The target is a bacterial DUF1971 domain-containing protein: MVLPYCSTPIFDEVTLPAALRSEHHTKAGVWGVIRVIEGRLKLTYLDPASEVILTPERSGLVLPEQPHFVEPLGAMRMQVDFYDQQPSL

The starting antibody Fv, with heavy (HC) and light (LC) chains each numbered sequentially: VH: QVQLVQSGAEVKKPGASVKVSCKGSGYTNTTRFLHWVRQAPGQRLEWIGEIYTKAGKPKYNQKFKGRVTLTVDISASTAYMELSSLRSEDTAVYYCARTQGGGEFLIWGQGTLVTVSS VL: DVVMTQSPLSLPVTPGEPASISCRSSQSLSYGEGFQGLNWYLQKPGQSPQLLIYGVSDRASGVPDRFSGSGSGTDFTLKISRVEAEDVGVYYCMQAQPIPETFGQGTKVEIK

Structure prediction before any mutation:
Amino acid sequence: MVLPYCSTPIFDEVTLPAALRSEHHTKAGVWGVIRVIEGRLKLTYLDPASEVILTPERSGLVLPEQPHFVEPLGAMRMQVDFYDQQPSL
Amino acid sequence: QVQLVQSGAEVKKPGASVKVSCKGSGYTNTTRFLHWVRQAPGQRLEWIGEIYTKAGKPKYNQKFKGRVTLTVDISASTAYMELSSLRSEDTAVYYCARTQGGGEFLIWGQGTLVTVSS
Amino acid sequence: DVVMTQSPLSLPVTPGEPASISCRSSQSLSYGEGFQGLNWYLQKPGQSPQLLIYGVSDRASGVPDRFSGSGSGTDFTLKISRVEAEDVGVYYCMQAQPIPETFGQGTKVEIK
Repeated sequence: MVLPYCSTPIFDEVTLPAALRSEHHTKAGVWGVIRVIEGRLKLTYLDPASEVILTPERSGLVLPEQPHFVEPLGAMRMQVDFYDQQPSL
Repeated sequence: QVQLVQSGAEVKKPGASVKVSCKGSGYTNTTRFLHWVRQAPGQRLEWIGEIYTKAGKPKYNQKFKGRVTLTVDISASTAYMELSSLRSEDTAVYYCARTQGGGEFLIWGQGTLVTVSS
Repeated sequence: DVVMTQSPLSLPVTPGEPASISCRSSQSLSYGEGFQGLNWYLQKPGQSPQLLIYGVSDRASGVPDRFSGSGSGTDFTLKISRVEAEDVGVYYCMQAQPIPETFGQGTKVEIK
């Protein structure tokens, strides 16, 4: 099982940093898994454009350098796990 | 090649408003964010705000909240920044900028000089 | 707001010599090592800023390899291994983590 090498703090709809709500990407060679603990979070990929609703049952995968942003859909709690190799979902 | 072309220089009196346009030419991805930044003479660059062009949803530097309005006209591939209640310290070159996929500004407009004087 | 502090503010150089510019943030710029919000720009005289380095250390397309970025946490450095005449202008660091995004004061690099 592939394990993350680090993770963000747990954020909620108030504490989620503005940078994550605006276009951003991970470093080269770094995958992200956006994990929802409670509630709903909208993940928008920007190249190519697509959207997915994340829930505790559905995490979001971000490829190295893939532009994206997130938006809380009401009250929620979430965390991002970072990997230096491709994780399994 | 993606380019951002801004409207021409403006001279305004204190208390007036200014509306600067930023038109994308060539291929522009309308699902991206557009940023506005200014530079007063001899001073550092200062971020004004951003807008997610697909949704028309702006976010503002709190310093300008209440005086700045960011909008887009998707059909014209043009974004606008309107700054109201102008003061002499608003004299600056105003830039629009687009990122390459994060918070880094890759594509910049040529700049629009706004001069506020009595 | 995150305050970005550059040093030196003026940097006269001789062509062919190295140059180094320091940038310090008032708070850590990482929410995890996978997210990078520190960028460097060059504004040549009479021009719009141009991106040099993003994500602390990644060169933008077309930027020569004499430019390099490094650092972590609150301390960041831009290095030019051998300054050329075309490198003159004002260099800015910028953080793009919390809003508002903020820039350093600028470092004016000029040929002496």

All structures and binding outcomes here are computed rather than measured.

The first design combines HC Y52S, HC G103R and LC Y54F, and is predicted to bind more weakly than the starting baseline. HC Y52 rests against target L46 and F69, LC Y54 meets target H25, and HC G103 grazes target E23. The variant cannot be placed reliably, but serine plausibly leaves that hydrophobic pair uncovered.

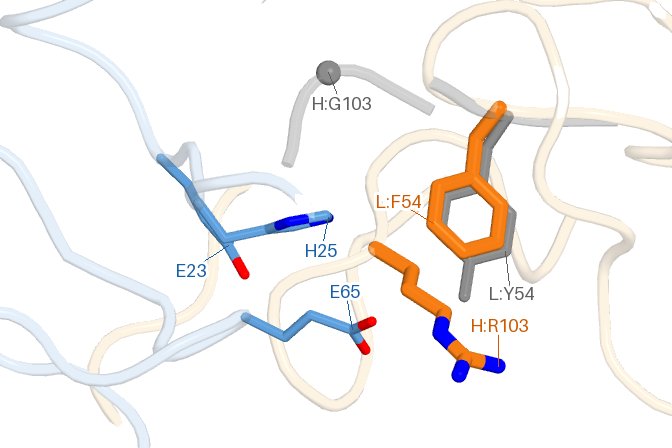
LC Y54F and HC G103R overlaid on the earlier pose near target E23, H25 and E65, with old side chains gray, new ones orange and target residues blue. Dashes in these pictures mark polar contacts in a single prediction; some don't hold up in repeat predictions, and the text doesn't count them.

With HC G101S, LC Y31F and LC E33P, the complex is expected to be about as stable as before. The phenylalanine adds target F11 to its P17 contact, and the proline settles against target Y5 and C6. HC 101 loses its backbone hydrogen bond to target E23, but HC G103 gains one, perhaps compensating.

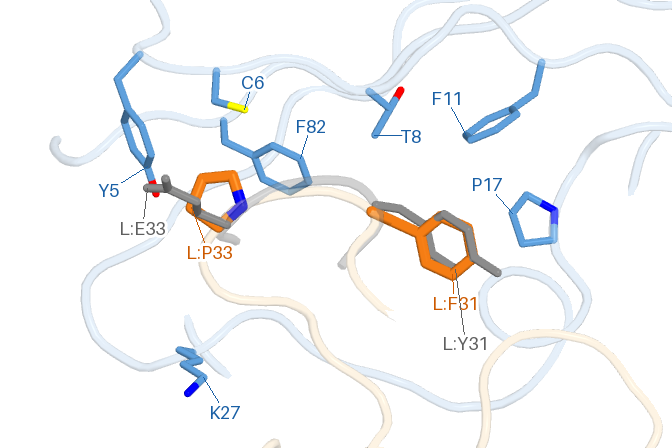
LC Y31F and LC E33P near target Y5, C6, F11 and P17.

The binder with HC G101A, G102L and E104K is predicted to underperform the baseline. Beforehand, this loop hydrogen-bonds to target E23 through the HC G101 backbone and to target H25 through HC E104. No dependable structure emerges afterward, so the cause stays open.

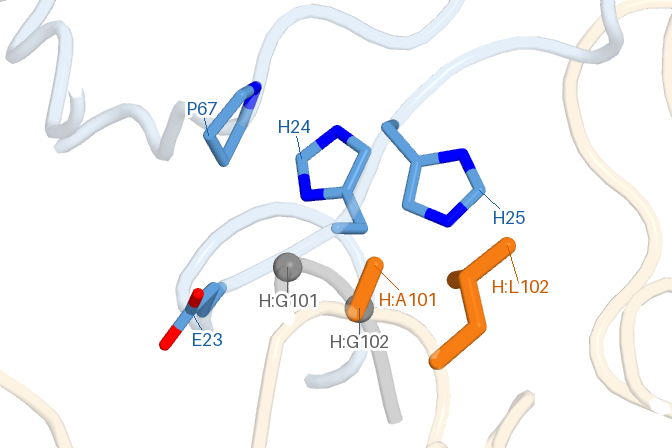
HC G101A and G102L overlaid on the earlier pose beside target E23, H24 and H25.

Between the baseline and a design with HC G102L and LC G34E, the predictions favor neither. LC 34 trades a backbone hydrogen bond with target K27 for a bond to Y5 and contact with F82. Like the glycine before it, HC L102 only skims target H24 and H25, so its extra bulk seems to find little use.

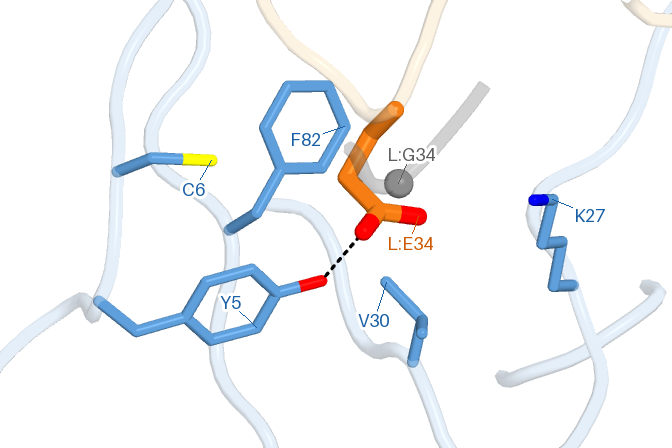
LC G34E among target Y5, K27 and F82.

Set against the baseline, HC R32V with HC G102T gives weaker predicted binding. HC R32 forms a salt bridge with target E23, which HC G102 only brushes. The new arrangement is uncertain, but valine cannot pair with a carboxylate, making the lost charge a reasonable suspect.

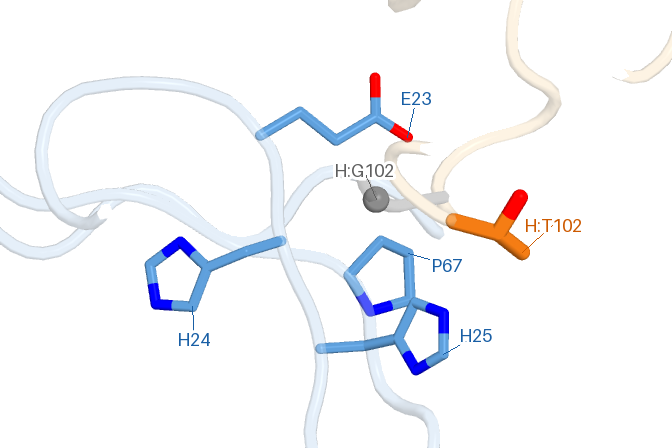
HC G102T beside target E23, H24 and H25.

If the binder takes on HC F33V, HC E50L and LC G34L, the modelled complex becomes far less stable. Originally, HC F33 lies against target S22, E23 and F69, HC E50 hydrogen-bonds to target S22, and LC G34 bonds to the target K27 backbone. With all these disturbed and no trustworthy new pose, no single swap can be blamed.

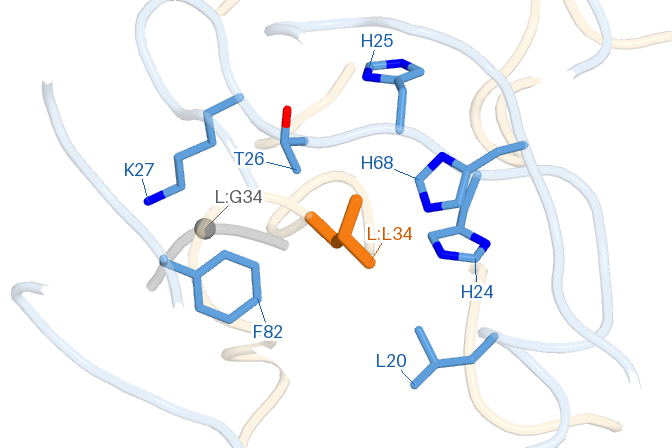
LC G34L overlaid on the earlier pose near target H24, T26 and K27.

A design carrying LC Y31L and LC P98Q is predicted to outbind the baseline. The leucine keeps tyrosine's contact with target P17 and adds L20, suggesting a good fit to this nonpolar patch. The glutamine just reaches target A19, where proline had no steady contact, and HC R32 gains a salt bridge to target D47. Both swaps carry forward.

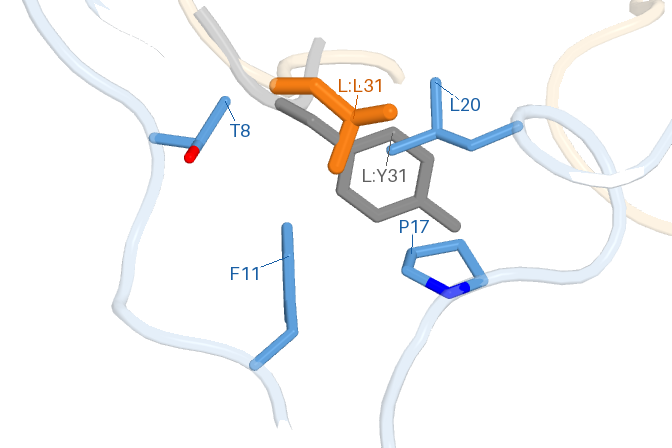
LC Y31L near target F11, P17 and L20.

Of the new baseline and a design with HC F33M, LC L31I and LC I99L, the better predicted binder is the baseline. Both LC positions keep their partners. Methionine, however, retains only target E23 and F69, dropping S22, L46 and a backbone hydrogen bond to E23. A flexible chain probably covers this surface less well than a broad ring.

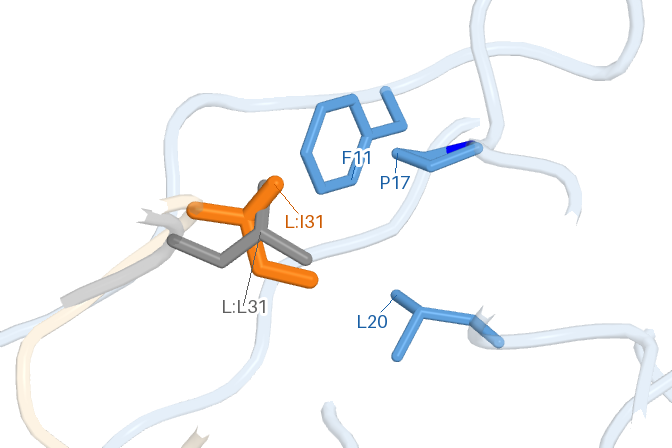
LC L31I beside target F11, P17 and L20.

HC P58A with LC E33P, compared with the baseline, yields about the same computed binding. HC 58 makes no lasting contact either way. Proline at LC 33 again firms up a faint touch with target Y5 and C6, while HC R32 loses its bridge to target D47, possibly offsetting that.

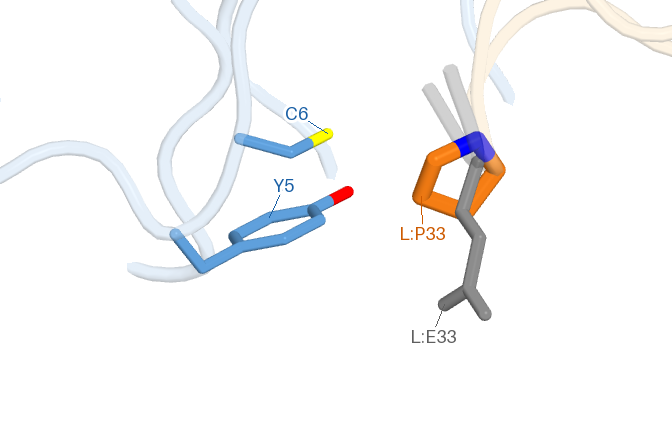
LC E33P next to target Y5 and C6.

Give the binder HC Y52R and LC G32D, and the complex is expected to be far less stable. LC G32 only grazes target C6, whereas HC Y52 covers target L46 and F69. The variant's placement is unresolved, but charged arginine likely suits that greasy surface poorly, echoing the design with serine there.

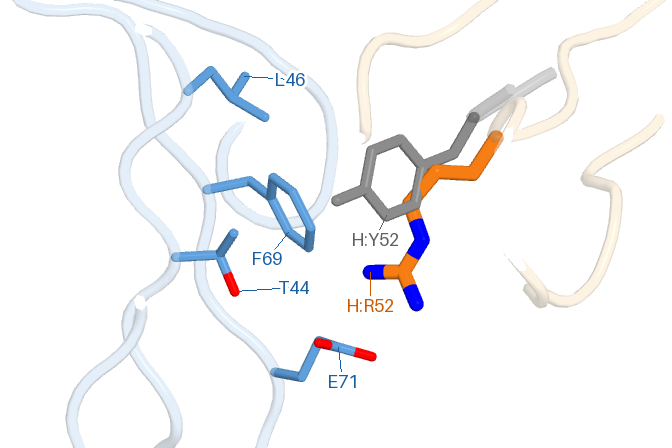
HC Y52R near target T44, L46, F69 and E71.

The binder with HC F33E and LC L31F falls far short of the baseline in predicted binding. It has no reliable pose to inspect. Phenylalanine at LC 31, beside target P17, was tolerated earlier, so suspicion falls on HC F33E, which removes a ring from target L46 and F69 and puts negative charge near E23.

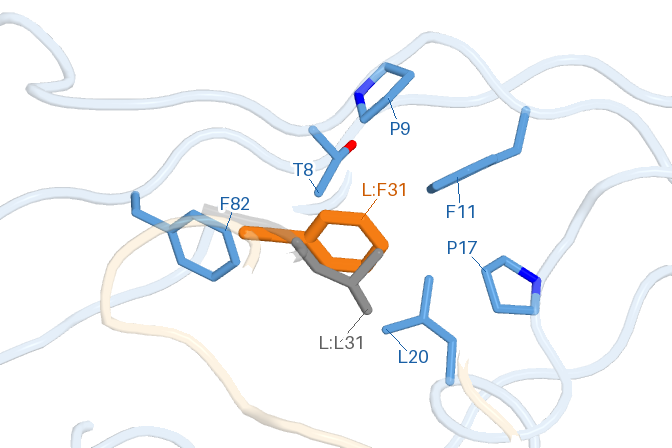
LC L31F among target F11, P17 and L20.

Between the baseline and a design with HC T99H, LC L31W and LC A96W, neither has a predicted edge. LC W31 adds target F11 and A19 to leucine's contacts, and LC 96 goes from brushing target A19 to leaning on H24. Histidine loses threonine's hydrogen bond to target E23, which may cancel the added packing.

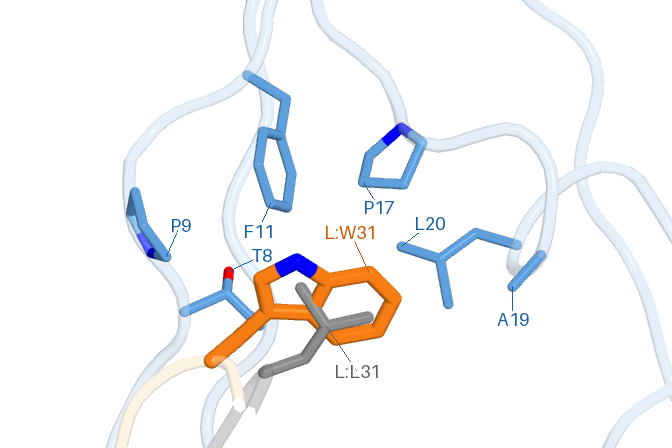
LC L31W near target F11, P17, A19 and L20.

Next to the baseline, HC G103V with LC I99Y is computed to bind more tightly. Tyrosine keeps isoleucine's contact with target A18 and extends to R21, whose long side chain can lie along a ring. HC 103 stays peripheral, shifting from target E23 to H25, while nearby hydrogen bonds rearrange. Both swaps join the baseline.

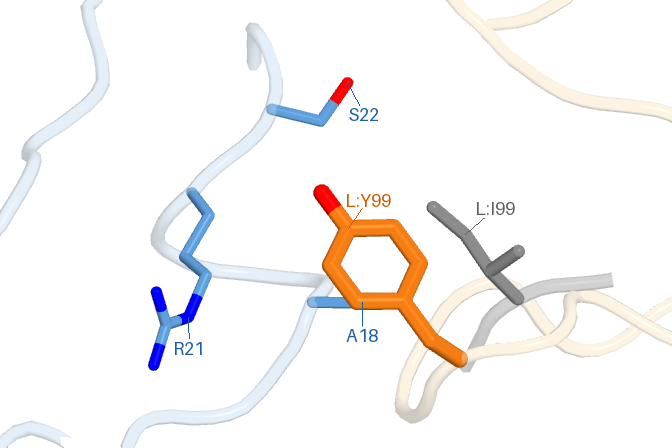
LC I99Y beside target A18, R21 and S22.

Assuming the binder acquires LC Y54L and LC Y99I, the modelled complex is less stable. LC 54 only skims target H25 before and after. Going back to isoleucine gives up the packing against target R21, which supports a role for LC Y99 without isolating it.

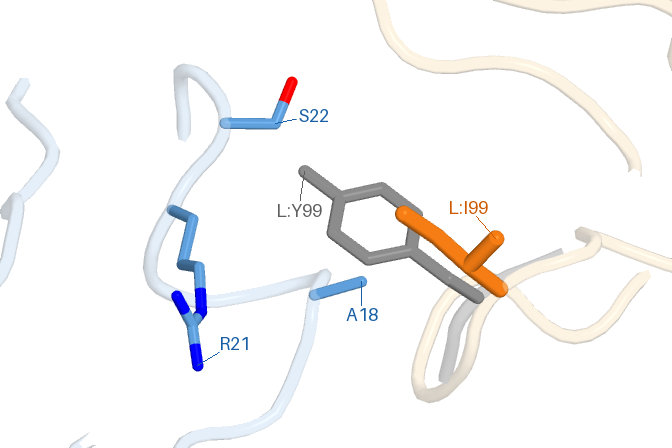
LC Y99I beside target A18, R21 and S22.

The design with HC G101I and LC Q97Y roughly matches the baseline's predicted binding. HC 101 moves its backbone hydrogen bond from target E23 to H25. LC 97 keeps its backbone bonds to target A18 and A19 and picks up P17, but LC L31 loses that same contact and LC Y99 loses target R21, an apparently even trade.

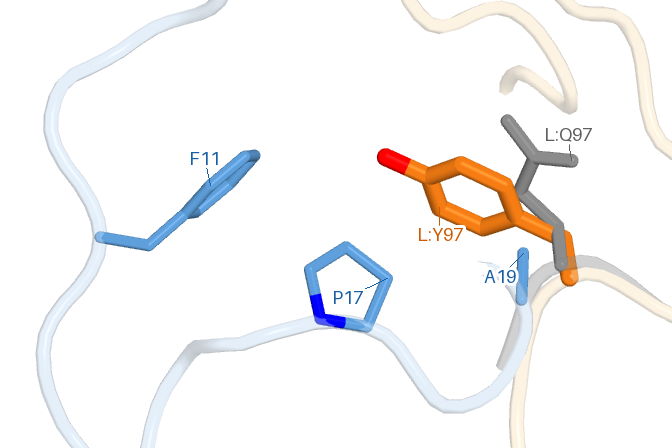
LC Q97Y near target F11, P17 and A19.

Of the baseline and a design with HC T31N, HC E104K and LC Q97V, the variant is the better predicted binder. Valine preserves the backbone bonds to target A18 and A19, and asparagine remains marginal near target L46. Lysine gives up glutamate's hydrogen bond to target S22 and lightly touches E23, where its charge might help. The contacts do not clearly explain the gain, and all three swaps are kept.

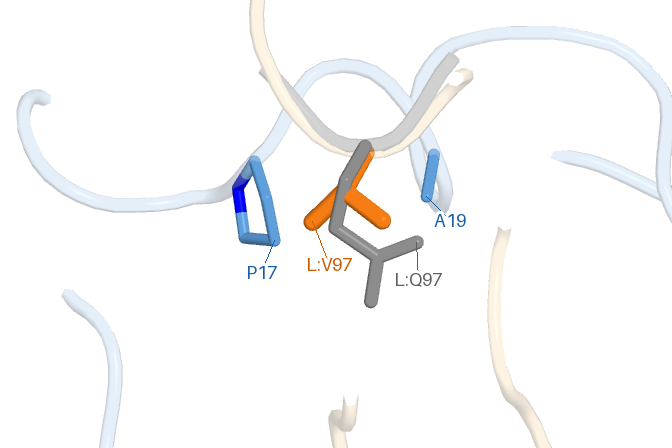
LC Q97V next to target P17 and A19.

That design is the best overall: VH: QVQLVQSGAEVKKPGASVKVSCKGSGYTNTNRFLHWVRQAPGQRLEWIGEIYTKAGKPKYNQKFKGRVTLTVDISASTAYMELSSLRSEDTAVYYCARTQGGVKFLIWGQGTLVTVSS VL: DVVMTQSPLSLPVTPGEPASISCRSSQSLSLGEGFQGLNWYLQKPGQSPQLLIYGVSDRASGVPDRFSGSGSGTDFTLKISRVEAEDVGVYYCMQAVQYPETFGQGTKVEIK

It carries HC T31N, G103V and E104K, plus LC Y31L, Q97V, P98Q and I99Y. Its predicted binding is far better than the starting antibody's, with moderate confidence in the modelled interface.

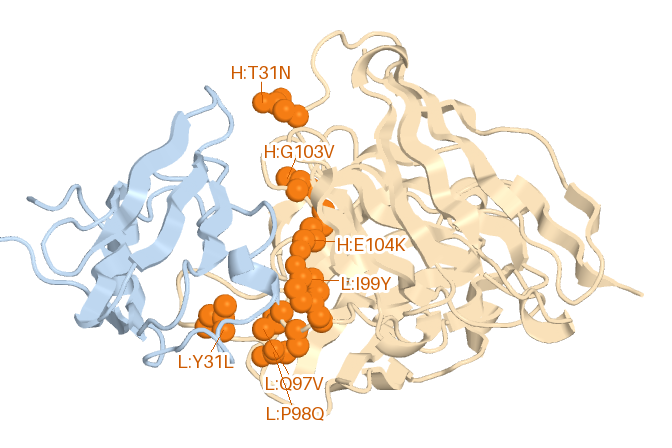
The whole final complex, with the target pale blue, the binder pale orange and side chains that differ from the start as orange spheres.

The predictions favor aromatic rings at HC 33 and HC 52, covering the target surface around F69 and L46. Around target E23, they favor arginine at HC 32, which also pairs with target D47, and backbone hydrogen bonds from HC G101 and G102, with HC E50 bonding to target S22 nearby.

Along the target stretch from P17 to R21, the preferred combination is leucine at LC 31, tyrosine at LC 99 and backbone bonds from LC 97, which accepts quite different side chains. Extra bulk at LC 31 or proline at LC 33 adds contacts without an evident predicted benefit.

Since the swaps always come in groups, each assignment is an inference. Still, the changes to avoid look consistent: replacing either HC ring with a smaller or charged side chain, removing the charge at HC 32, or giving up the tyrosine at LC 99.